The binder covered a largely helical patch on ferrous iron transport protein A from Helicobacter, along with neighbouring loop residues and a small part of a strand. This surface offered two tyrosines and an isoleucine for nonpolar packing, backbone groups for hydrogen bonding, and a positively charged lysine. The binder was a nanobody (VHH), whose three variable loops are called CDR1, CDR2 and CDR3.

Target sequence: MTLYEGKKGNNYKITALKTTDTAIKYRLISMGIYKNAQVKLCNHTLKKSTLSVLVGGVQVALRDSEAREIEVCAV

Starting nanobody sequence: QVQLVESGGGLVQAEGSLRLSCLVSGDGVVLPLIGWYRQAPGKQREFVARINMYDKIIYADSVRGRFTISKDNSKKTLYLQMGSLQPEDTAVYYCRLMNEEDYWGQGTQVTVSS

Computed backbone of the complex, before any changes:
């Protein structure tokens, strides 16, 4: 599953970043979104096509397009 | 190819200071997220500080105000300036690079005596 399909309040472990664009991948990593990191989905605002996650105690905003390229598993 | 080498550890008295260095080697290596972790005997490895490629810095609560992370991009070197050291800061300190892979250094011992 991808982070896009995540449910508010649930914790996930990142299993892969699907994007082949190195600049996007490094941007995600720079925000703390990397393989084996744990994230908590805080909100998903479909109107603005964004979601927010808590990673390492920091809230990070992601676009829906980015979230669809982040593979996760439930924890 | 990518290697992380820590240095600057040692024995220091309480309230003392140390500066750790982490040299990153490897052709064309990019540092999207690089930081310091530590592991005290009998404890799990814990986060200390990290800096990203946009110079955004995060500290663990236990070290905020006492430790300063910085980097020198031209030398591919990460630093940790540790001040007001206490015995509970005693640990092996590890440099960690997170890019497409997850790289760890060998660690450097920091021992703070009372």
């Amino acid at each position: 599953m991808t982070l896009y399909e995540g449910k508010k309040g649930n914790n996930y472990k990142i299993t892969a970043l699907k994007t082949t664009d190195t600049a996007i991948k490094y941007r995600l990593i720079s925000m703390g979104i990397y393989k084996n990191a744990q994230v908590k989905l805080c909100n998903h605002t479909l109107k603005k096509s964004t979601l927010s996650v808590l990673v390492g105690g920091v809230q990070v905003a992601l676009r829906d397009s980015e979230a669809r390229e982040i593979e996760v598993c439930a924890v | 190819q990518v290697q992380l080498v820590e240095s600057g550890g040692g024995l220091v008295q309480a309230e003392g200071s140390l500066r750790l260095s982490c040299l990153v080697s490897g052709d064309g290596v990019v540092l999207p997220l690089i930081g310091w972790y530590r592991q005290a005997p009998g404890k799990q490895r814990e986060f200390v500080a990290r800096i990203n490629m946009y110079d955004k810095i995060i500290y663990a609560d236990s070290v905020r105000g006492r430790f300063t992370i910085s980097k020198d991009n031209s030398k591919k070197t990460l630093y940790l300036q540790m001040g007001s050291l206490q015995p509970e800061d005693t640990a092996v300190y590890y440099c960690r690079l997170m890019n497409e892979e997850d790289y760890w250094g060998q660690g450097t011992q920091v021992t703070v005596s009372s």

All structures and binding changes described here were computed, and none was measured in the lab. Residues are numbered sequentially along each chain, not by an antibody convention.

At the start, the binder's CDR1 laid Val30, Pro32 and Leu33 across target Tyr26, Ile29 and Tyr34. In CDR2, Asn52, Met53 and Tyr54 gathered around target Ser30, with Asn52 hydrogen bonding to its backbone. In CDR3, Met98 met target Tyr34, and Glu100 lay against target Lys25 and Tyr26. Each mutant was made from, and compared with, the current lead, meaning the best design up to that point.

Given Arg50Phe and Tyr54Phe in CDR2, the model expected greatly diminished binding. Arg50 had grazed target Met31, Gly32 and Tyr34, while Tyr54 had rested on Ser30. The mutant could not be placed on the target with confidence. Losing the arginine's charge or the tyrosine's hydroxyl could have been responsible, but the two effects were not separated.

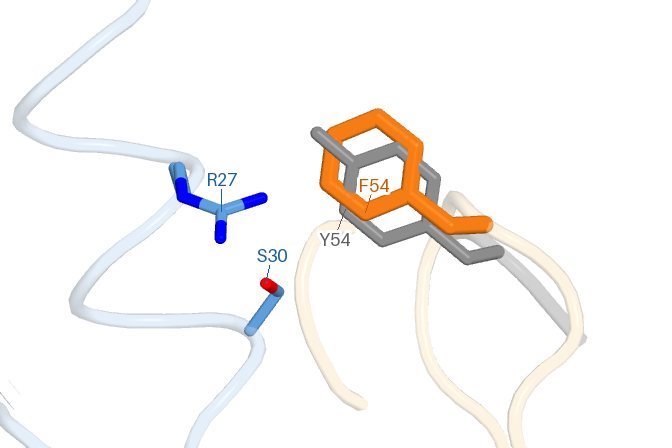
Binder replacement Tyr54Phe is shown near target Arg27 and Ser30, with the old side chain gray, the new one orange and the target residues blue. The close-ups each come from a single predicted structure, whose polar contacts are dashed; the text follows the consensus of the predictions, so the two can differ.

Under Pro32Gly and Leu33Gly in CDR1, predicted binding to the target was severely impaired. Pro32 had contacted target Tyr26 and Ile29, and Leu33 had spanned Ile29 and Tyr34. With two glycines, no reliable complex emerged. Glycine has no side chain to bury and makes loops more flexible, so both packing and loop shape may have suffered.

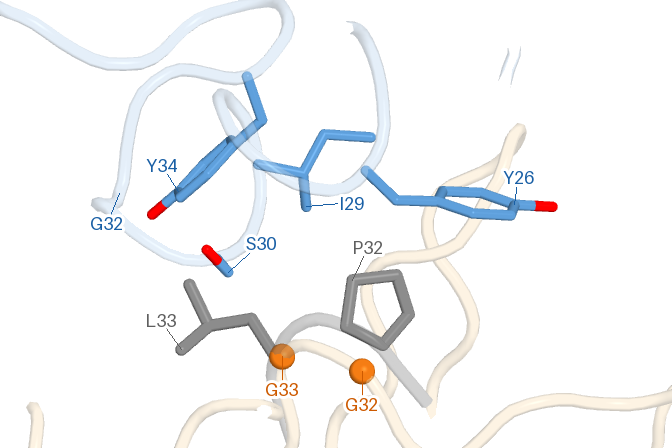
The Pro32Gly and Leu33Gly mutant is laid onto the earlier design's pose, beside target Tyr26, Ile29, Ser30, Gly32 and Tyr34.

For the Leu33Asp mutant, the computed affinity declined steeply. Leucine had sat against target Ile29 and Tyr34, whereas aspartate left the binder without a convincing position. Burying a carboxylate means stripping away its water, a cost that these largely nonpolar neighbours probably could not repay.

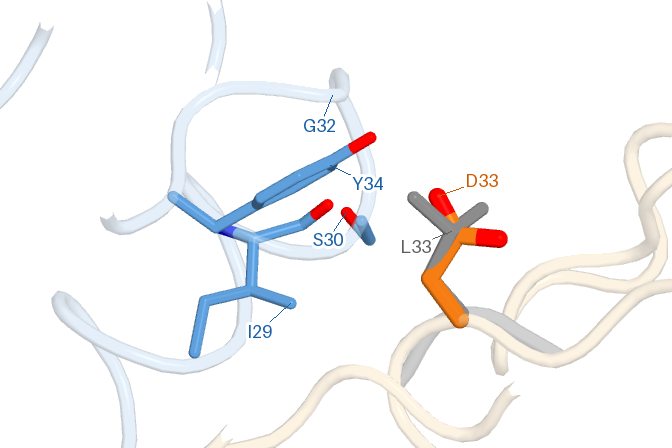
Leu33Asp is shown with target Ile29, Ser30, Gly32 and Tyr34.

Versus the current lead, the mutant carrying Ile58Met in CDR2 and Asn99Phe in CDR3 was predicted to be about as good a binder. Met58 brushed target Val58, as isoleucine had, and also Gly56. Phe99 settled against target Tyr26, where asparagine had only skimmed Tyr26 and Ile29. Meanwhile, binder Glu100 gained a salt bridge to target Lys25 but lost its packing against Lys25 and Tyr26. Gains and losses may have cancelled, and the starting design remained the lead.

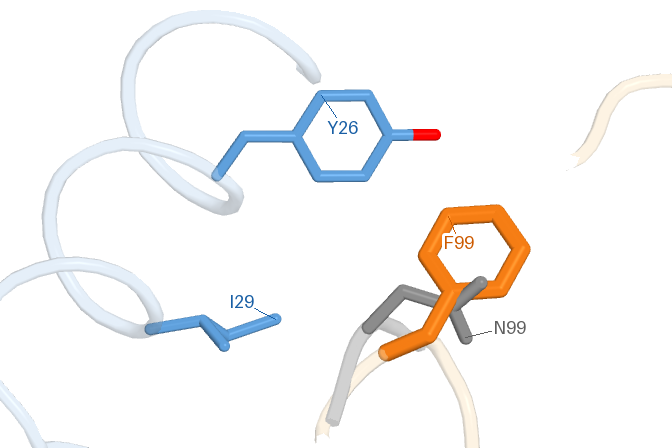
Asn99Phe is shown with target Tyr26 and Ile29.

Following Met98Val in CDR3, the modelled complex was more stable. Methionine had leaned on target Tyr34 alone, while valine engaged both Tyr34 and Ile29. A shorter side chain can therefore meet more partners. Valine's compact, branched shape probably suited this spot, and it has less freedom to lose on binding. The mutant became the current lead, carrying Val98 forward.

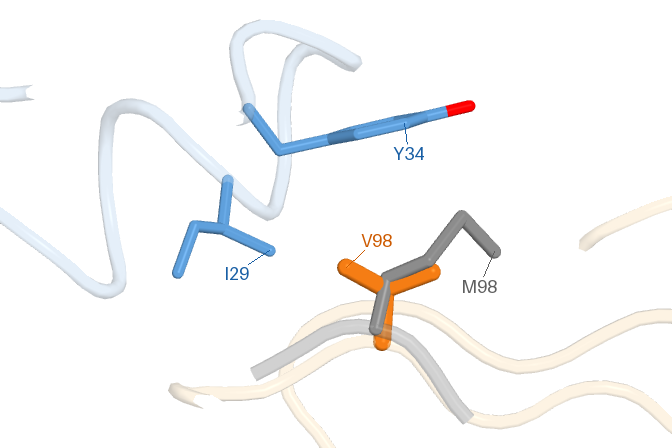
Met98Val is shown with target Ile29 and Tyr34.

Given Val30Arg in CDR1 and Arg96Gly in CDR3, binding was expected to be much weaker. In the lead, Val30 lay against target Tyr26, and Arg96 both pressed on target Tyr34 and hydrogen bonded to it. The mutant had no dependable bound arrangement. Removing the arginine at 96 was a plausible cause, as was adding a long, charged side chain at 30.

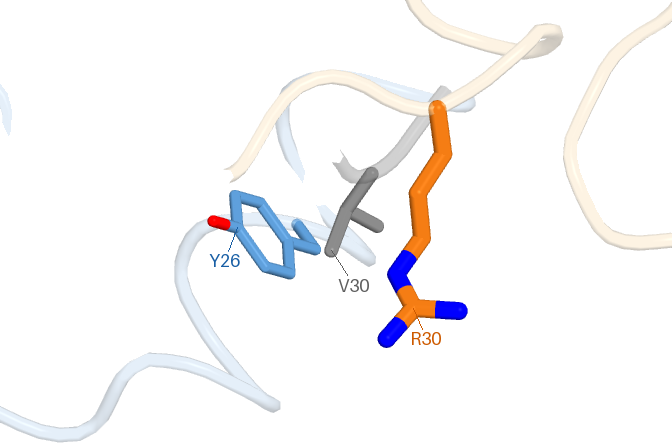
Val30Arg is shown near target Tyr26, with the mutant laid onto the earlier design's pose.

Under Met53Leu in CDR2 and Asn99Trp in CDR3, predicted binding was impaired. Met53, which in this lead rested on target Tyr26, gave way to a leucine that only grazed Tyr26 and Ser30. Trp99 replaced asparagine's faint contacts with packing and a hydrogen bond to Tyr26, but binder Glu100 lost its hold on that ring. The new contacts apparently did not make up for those surrendered.

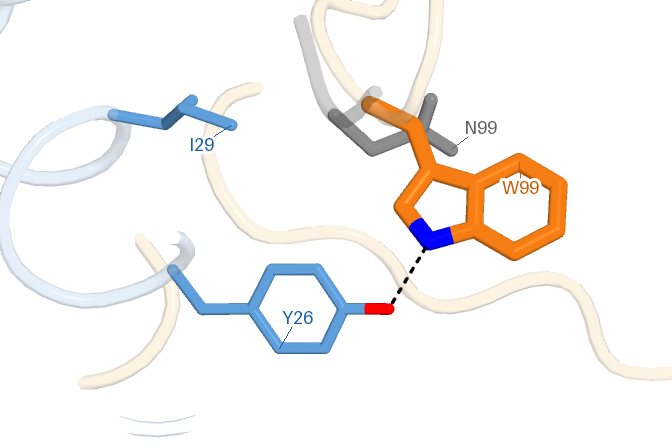
Asn99Trp is shown with target Tyr26 and Ile29.

For the Val30Met mutant, the computed affinity held roughly steady. Methionine lay against target Tyr26 just as valine had. Its extra length found no new partner, and Val30 was kept.

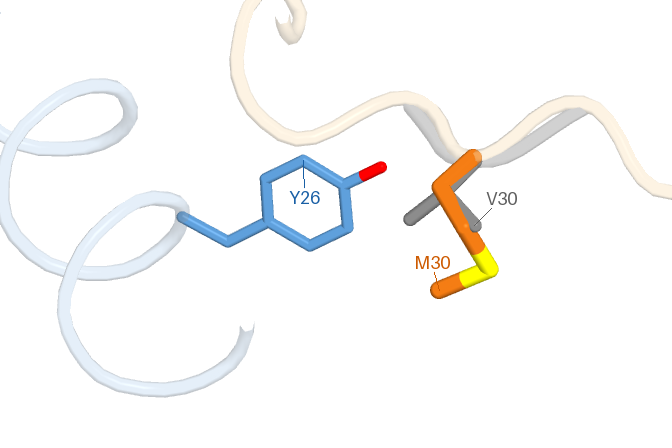
Val30Met is shown with target Tyr26.

Versus the current lead, the mutant with Pro32Ser in CDR1 and Glu100Asp in CDR3 was predicted to be by far the weaker binder. Serine kept proline's contact with target Ile29 but lost the one with Tyr26. Asp100 stayed against Tyr26 and added a hydrogen bond to it. The contacts pointed to lost nonpolar cover at position 32, although this mutant alone could not assign the blame.

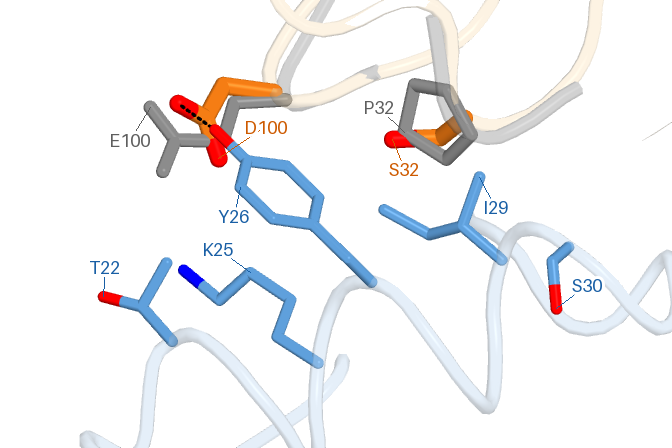
Pro32Ser and Glu100Asp are shown with target Thr22, Lys25, Tyr26, Ile29 and Ser30.

Following Glu100Gln, the modelled complex was about equally stable. Glutamine preserved the contact with target Tyr26 and also lay against Lys25. The glutamate had formed no salt bridge in this lead, which may explain why its charge was dispensable. The replacement was not adopted.

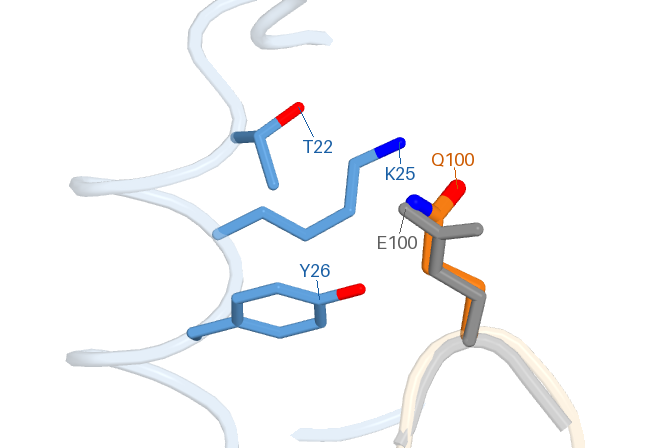
Glu100Gln is shown with target Thr22, Lys25 and Tyr26.

Given Leu33Ser, the model expected sharply diminished binding. Serine scarcely reached target Ile29 and Tyr34, which leucine had covered, and binder Met53 also lost its contact with target Tyr26. Since serine is neutral, this suggested that position 33 needed nonpolar bulk as well as freedom from negative charge.

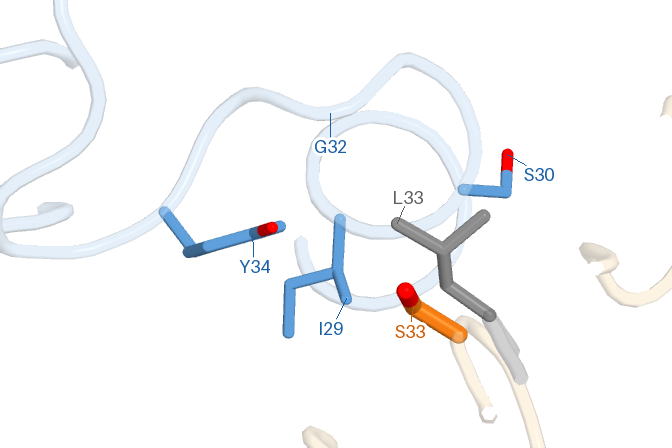
Leu33Ser is shown with target Ile29, Ser30, Gly32 and Tyr34.

Under Leu33Ile, predicted binding to the target was impaired. Leucine's packing against target Ile29 and Tyr34 dwindled to glancing contacts with Ile29, Ser30 and Gly32. Isoleucine has the same atoms as leucine but branches closer to the backbone, so shape appeared to matter along with hydrophobicity.

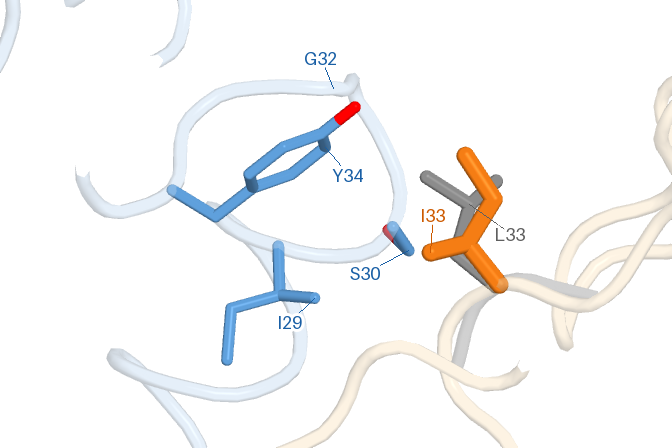
Leu33Ile is shown with target Ile29, Ser30, Gly32 and Tyr34.

For the Leu33His mutant, the computed affinity declined. Histidine retained both of leucine's partners, target Ile29 and Tyr34, and added a hydrogen bond to the Ile29 backbone. The contacts alone did not explain the decline, though the cost of burying a polar ring may have outweighed the new bond.

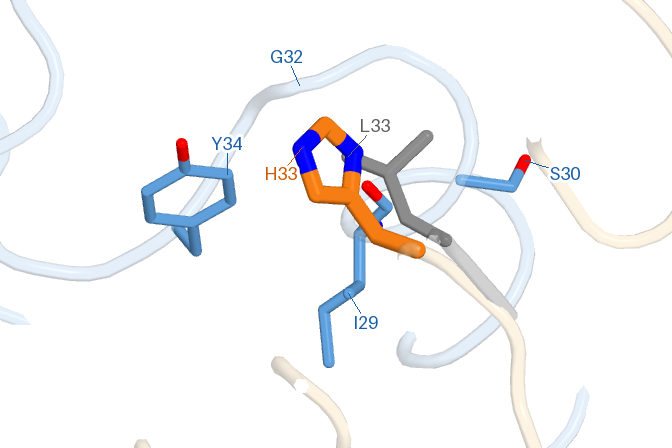
Leu33His is shown with target Ile29, Ser30, Gly32 and Tyr34.

Versus the current lead, the Arg50Gly mutant was predicted to be a much weaker binder. Arg50 had made only light contact with target Met31 and Gly32, yet without it the binder's placement became uncertain. Such slight contacts did not account for so large an effect. Arginine may have contributed through its charge or by supporting nearby binder residues, which would also fit the earlier mutant containing Phe50.

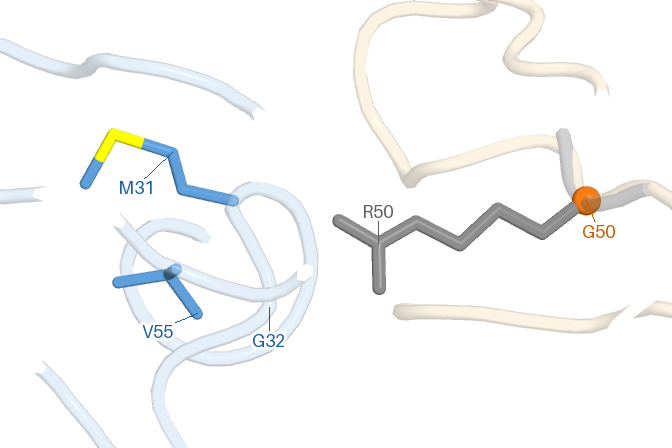
The Arg50Gly mutant is laid onto the earlier design's pose, beside target Met31, Gly32 and Val55.

Following Leu33Ala and Tyr54Ser, the complex was predicted to be far less stable. Leu33 had covered target Ile29 and Tyr34, and Tyr54 had covered Ser30. With both shortened, no trustworthy binding mode was found. The loss agreed with the other changes at position 33, leaving the share due to position 54 unknown.

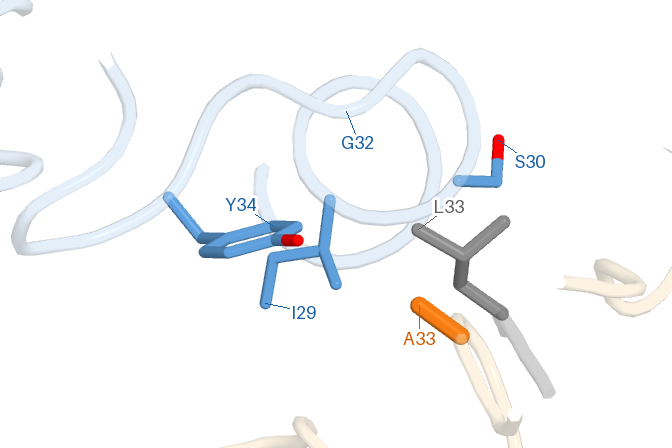
Leu33Ala is shown with target Ile29, Ser30, Gly32 and Tyr34.

Given Pro32Val and Glu100Asp, the model expected improved binding. Valine kept proline's contacts with target Tyr26 and Ile29 and added Ser30. Where Glu100 had simply rested on Tyr26, Asp100 also hydrogen bonded to it and formed a salt bridge with target Lys25. This mutant differed from the earlier one with Pro32Ser and Glu100Asp only at position 32, so valine was clearly favored over serine, probably for its nonpolar surface. The aspartate's own contribution was not isolated. Both replacements joined Val98 in the current lead.

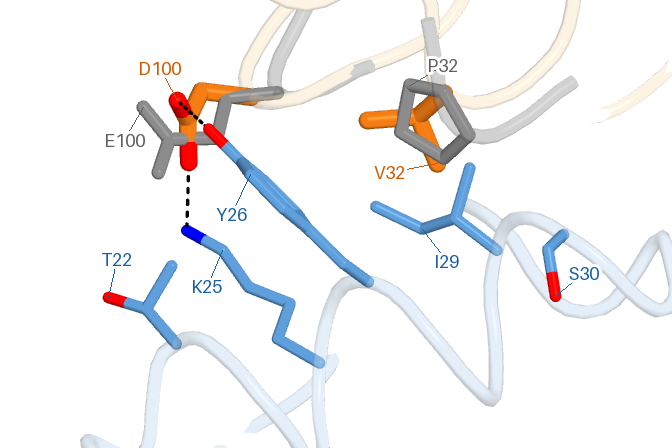
Pro32Val and Glu100Asp are shown with target Thr22, Lys25, Tyr26, Ile29 and Ser30.

Under Val30Ile, predicted binding was essentially preserved. Isoleucine met target Tyr26 as valine and methionine had, suggesting that this position accepted nonpolar side chains of several shapes. The lead kept Val30.

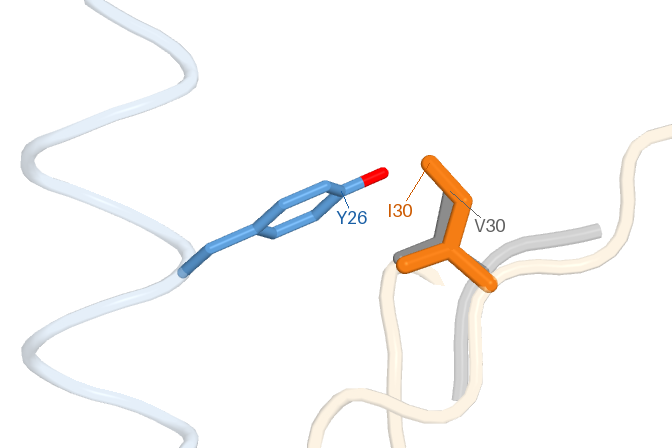
Val30Ile is shown with target Tyr26.

For the mutant with Leu31Phe in CDR1 and Ile58Leu in CDR2, the computed affinity improved. Position 31 had no consistent contact with the target before or after. Leu58 settled against target Val58, which isoleucine had only brushed. That closer fit was the visible explanation, but an indirect effect of Phe31 on CDR1 could not be excluded. Both replacements were retained.

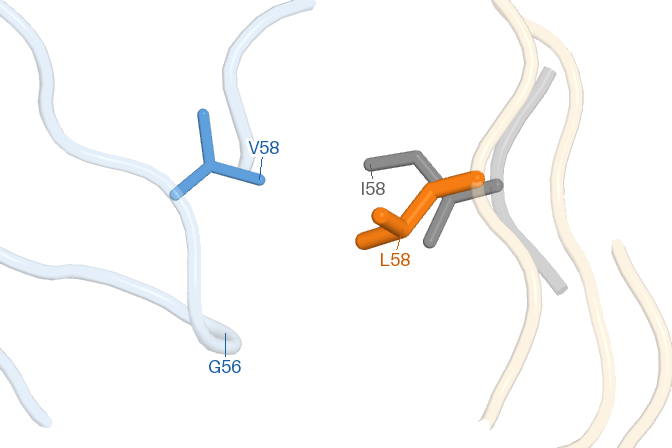
Ile58Leu is shown with target Gly56 and Val58.

The best design overall thus carried Leu31Phe, Pro32Val, Ile58Leu, Met98Val and Glu100Asp. It was predicted to bind far better than the starting nanobody, and its interface was modelled with confidence.

Final nanobody sequence: QVQLVESGGGLVQAEGSLRLSCLVSGDGVVFVLIGWYRQAPGKQREFVARINMYDKILYADSVRGRFTISKDNSKKTLYLQMGSLQPEDTAVYYCRLVNDEDYWGQGTQVTVSS

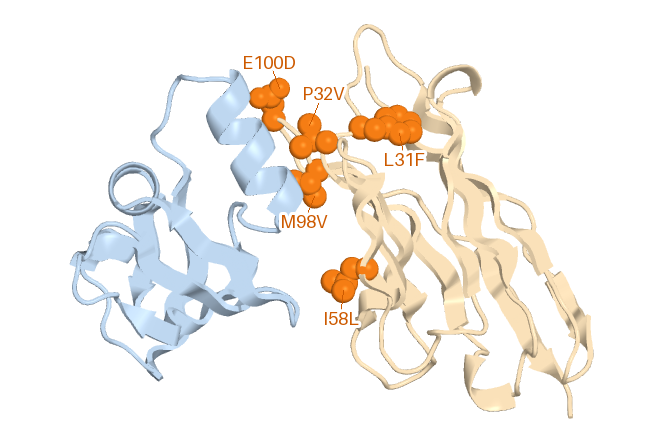
The whole final complex is shown with the target pale blue, the binder pale orange and the side chains that differ from the start as orange spheres.

Taken together, the predictions favored closely fitted nonpolar side chains over target Tyr26, Ile29 and Tyr34. On the binder, that meant leucine at 33, which outperformed every alternative tried, and compact valines at 32 and 98. Position 30 was more forgiving, accepting valine, isoleucine or methionine. Leucine at 58, introduced together with Phe31, extended the packing to target Val58.

Around this core, the favored design placed polar partners. Binder Arg50 and Asn52 hydrogen bonded to the backbone of target Met31 and Ser30, respectively, Arg96 bonded to target Tyr34, and Asp100 engaged target Lys25 and Tyr26. Binder Met53 and Tyr54 added cover over target Tyr26 and Ser30.

The predictions argued against small, polar or charged residues at binder position 33, and against removing Arg50 despite its initially faint contacts. Mutants with glycine or serine at 32, or without Arg96, also fared poorly, although each carried a second replacement. Large aromatics at 99 brought no net gain in the pairs tried, and a new hydrogen bond was not enough when it came at the expense of nonpolar fit.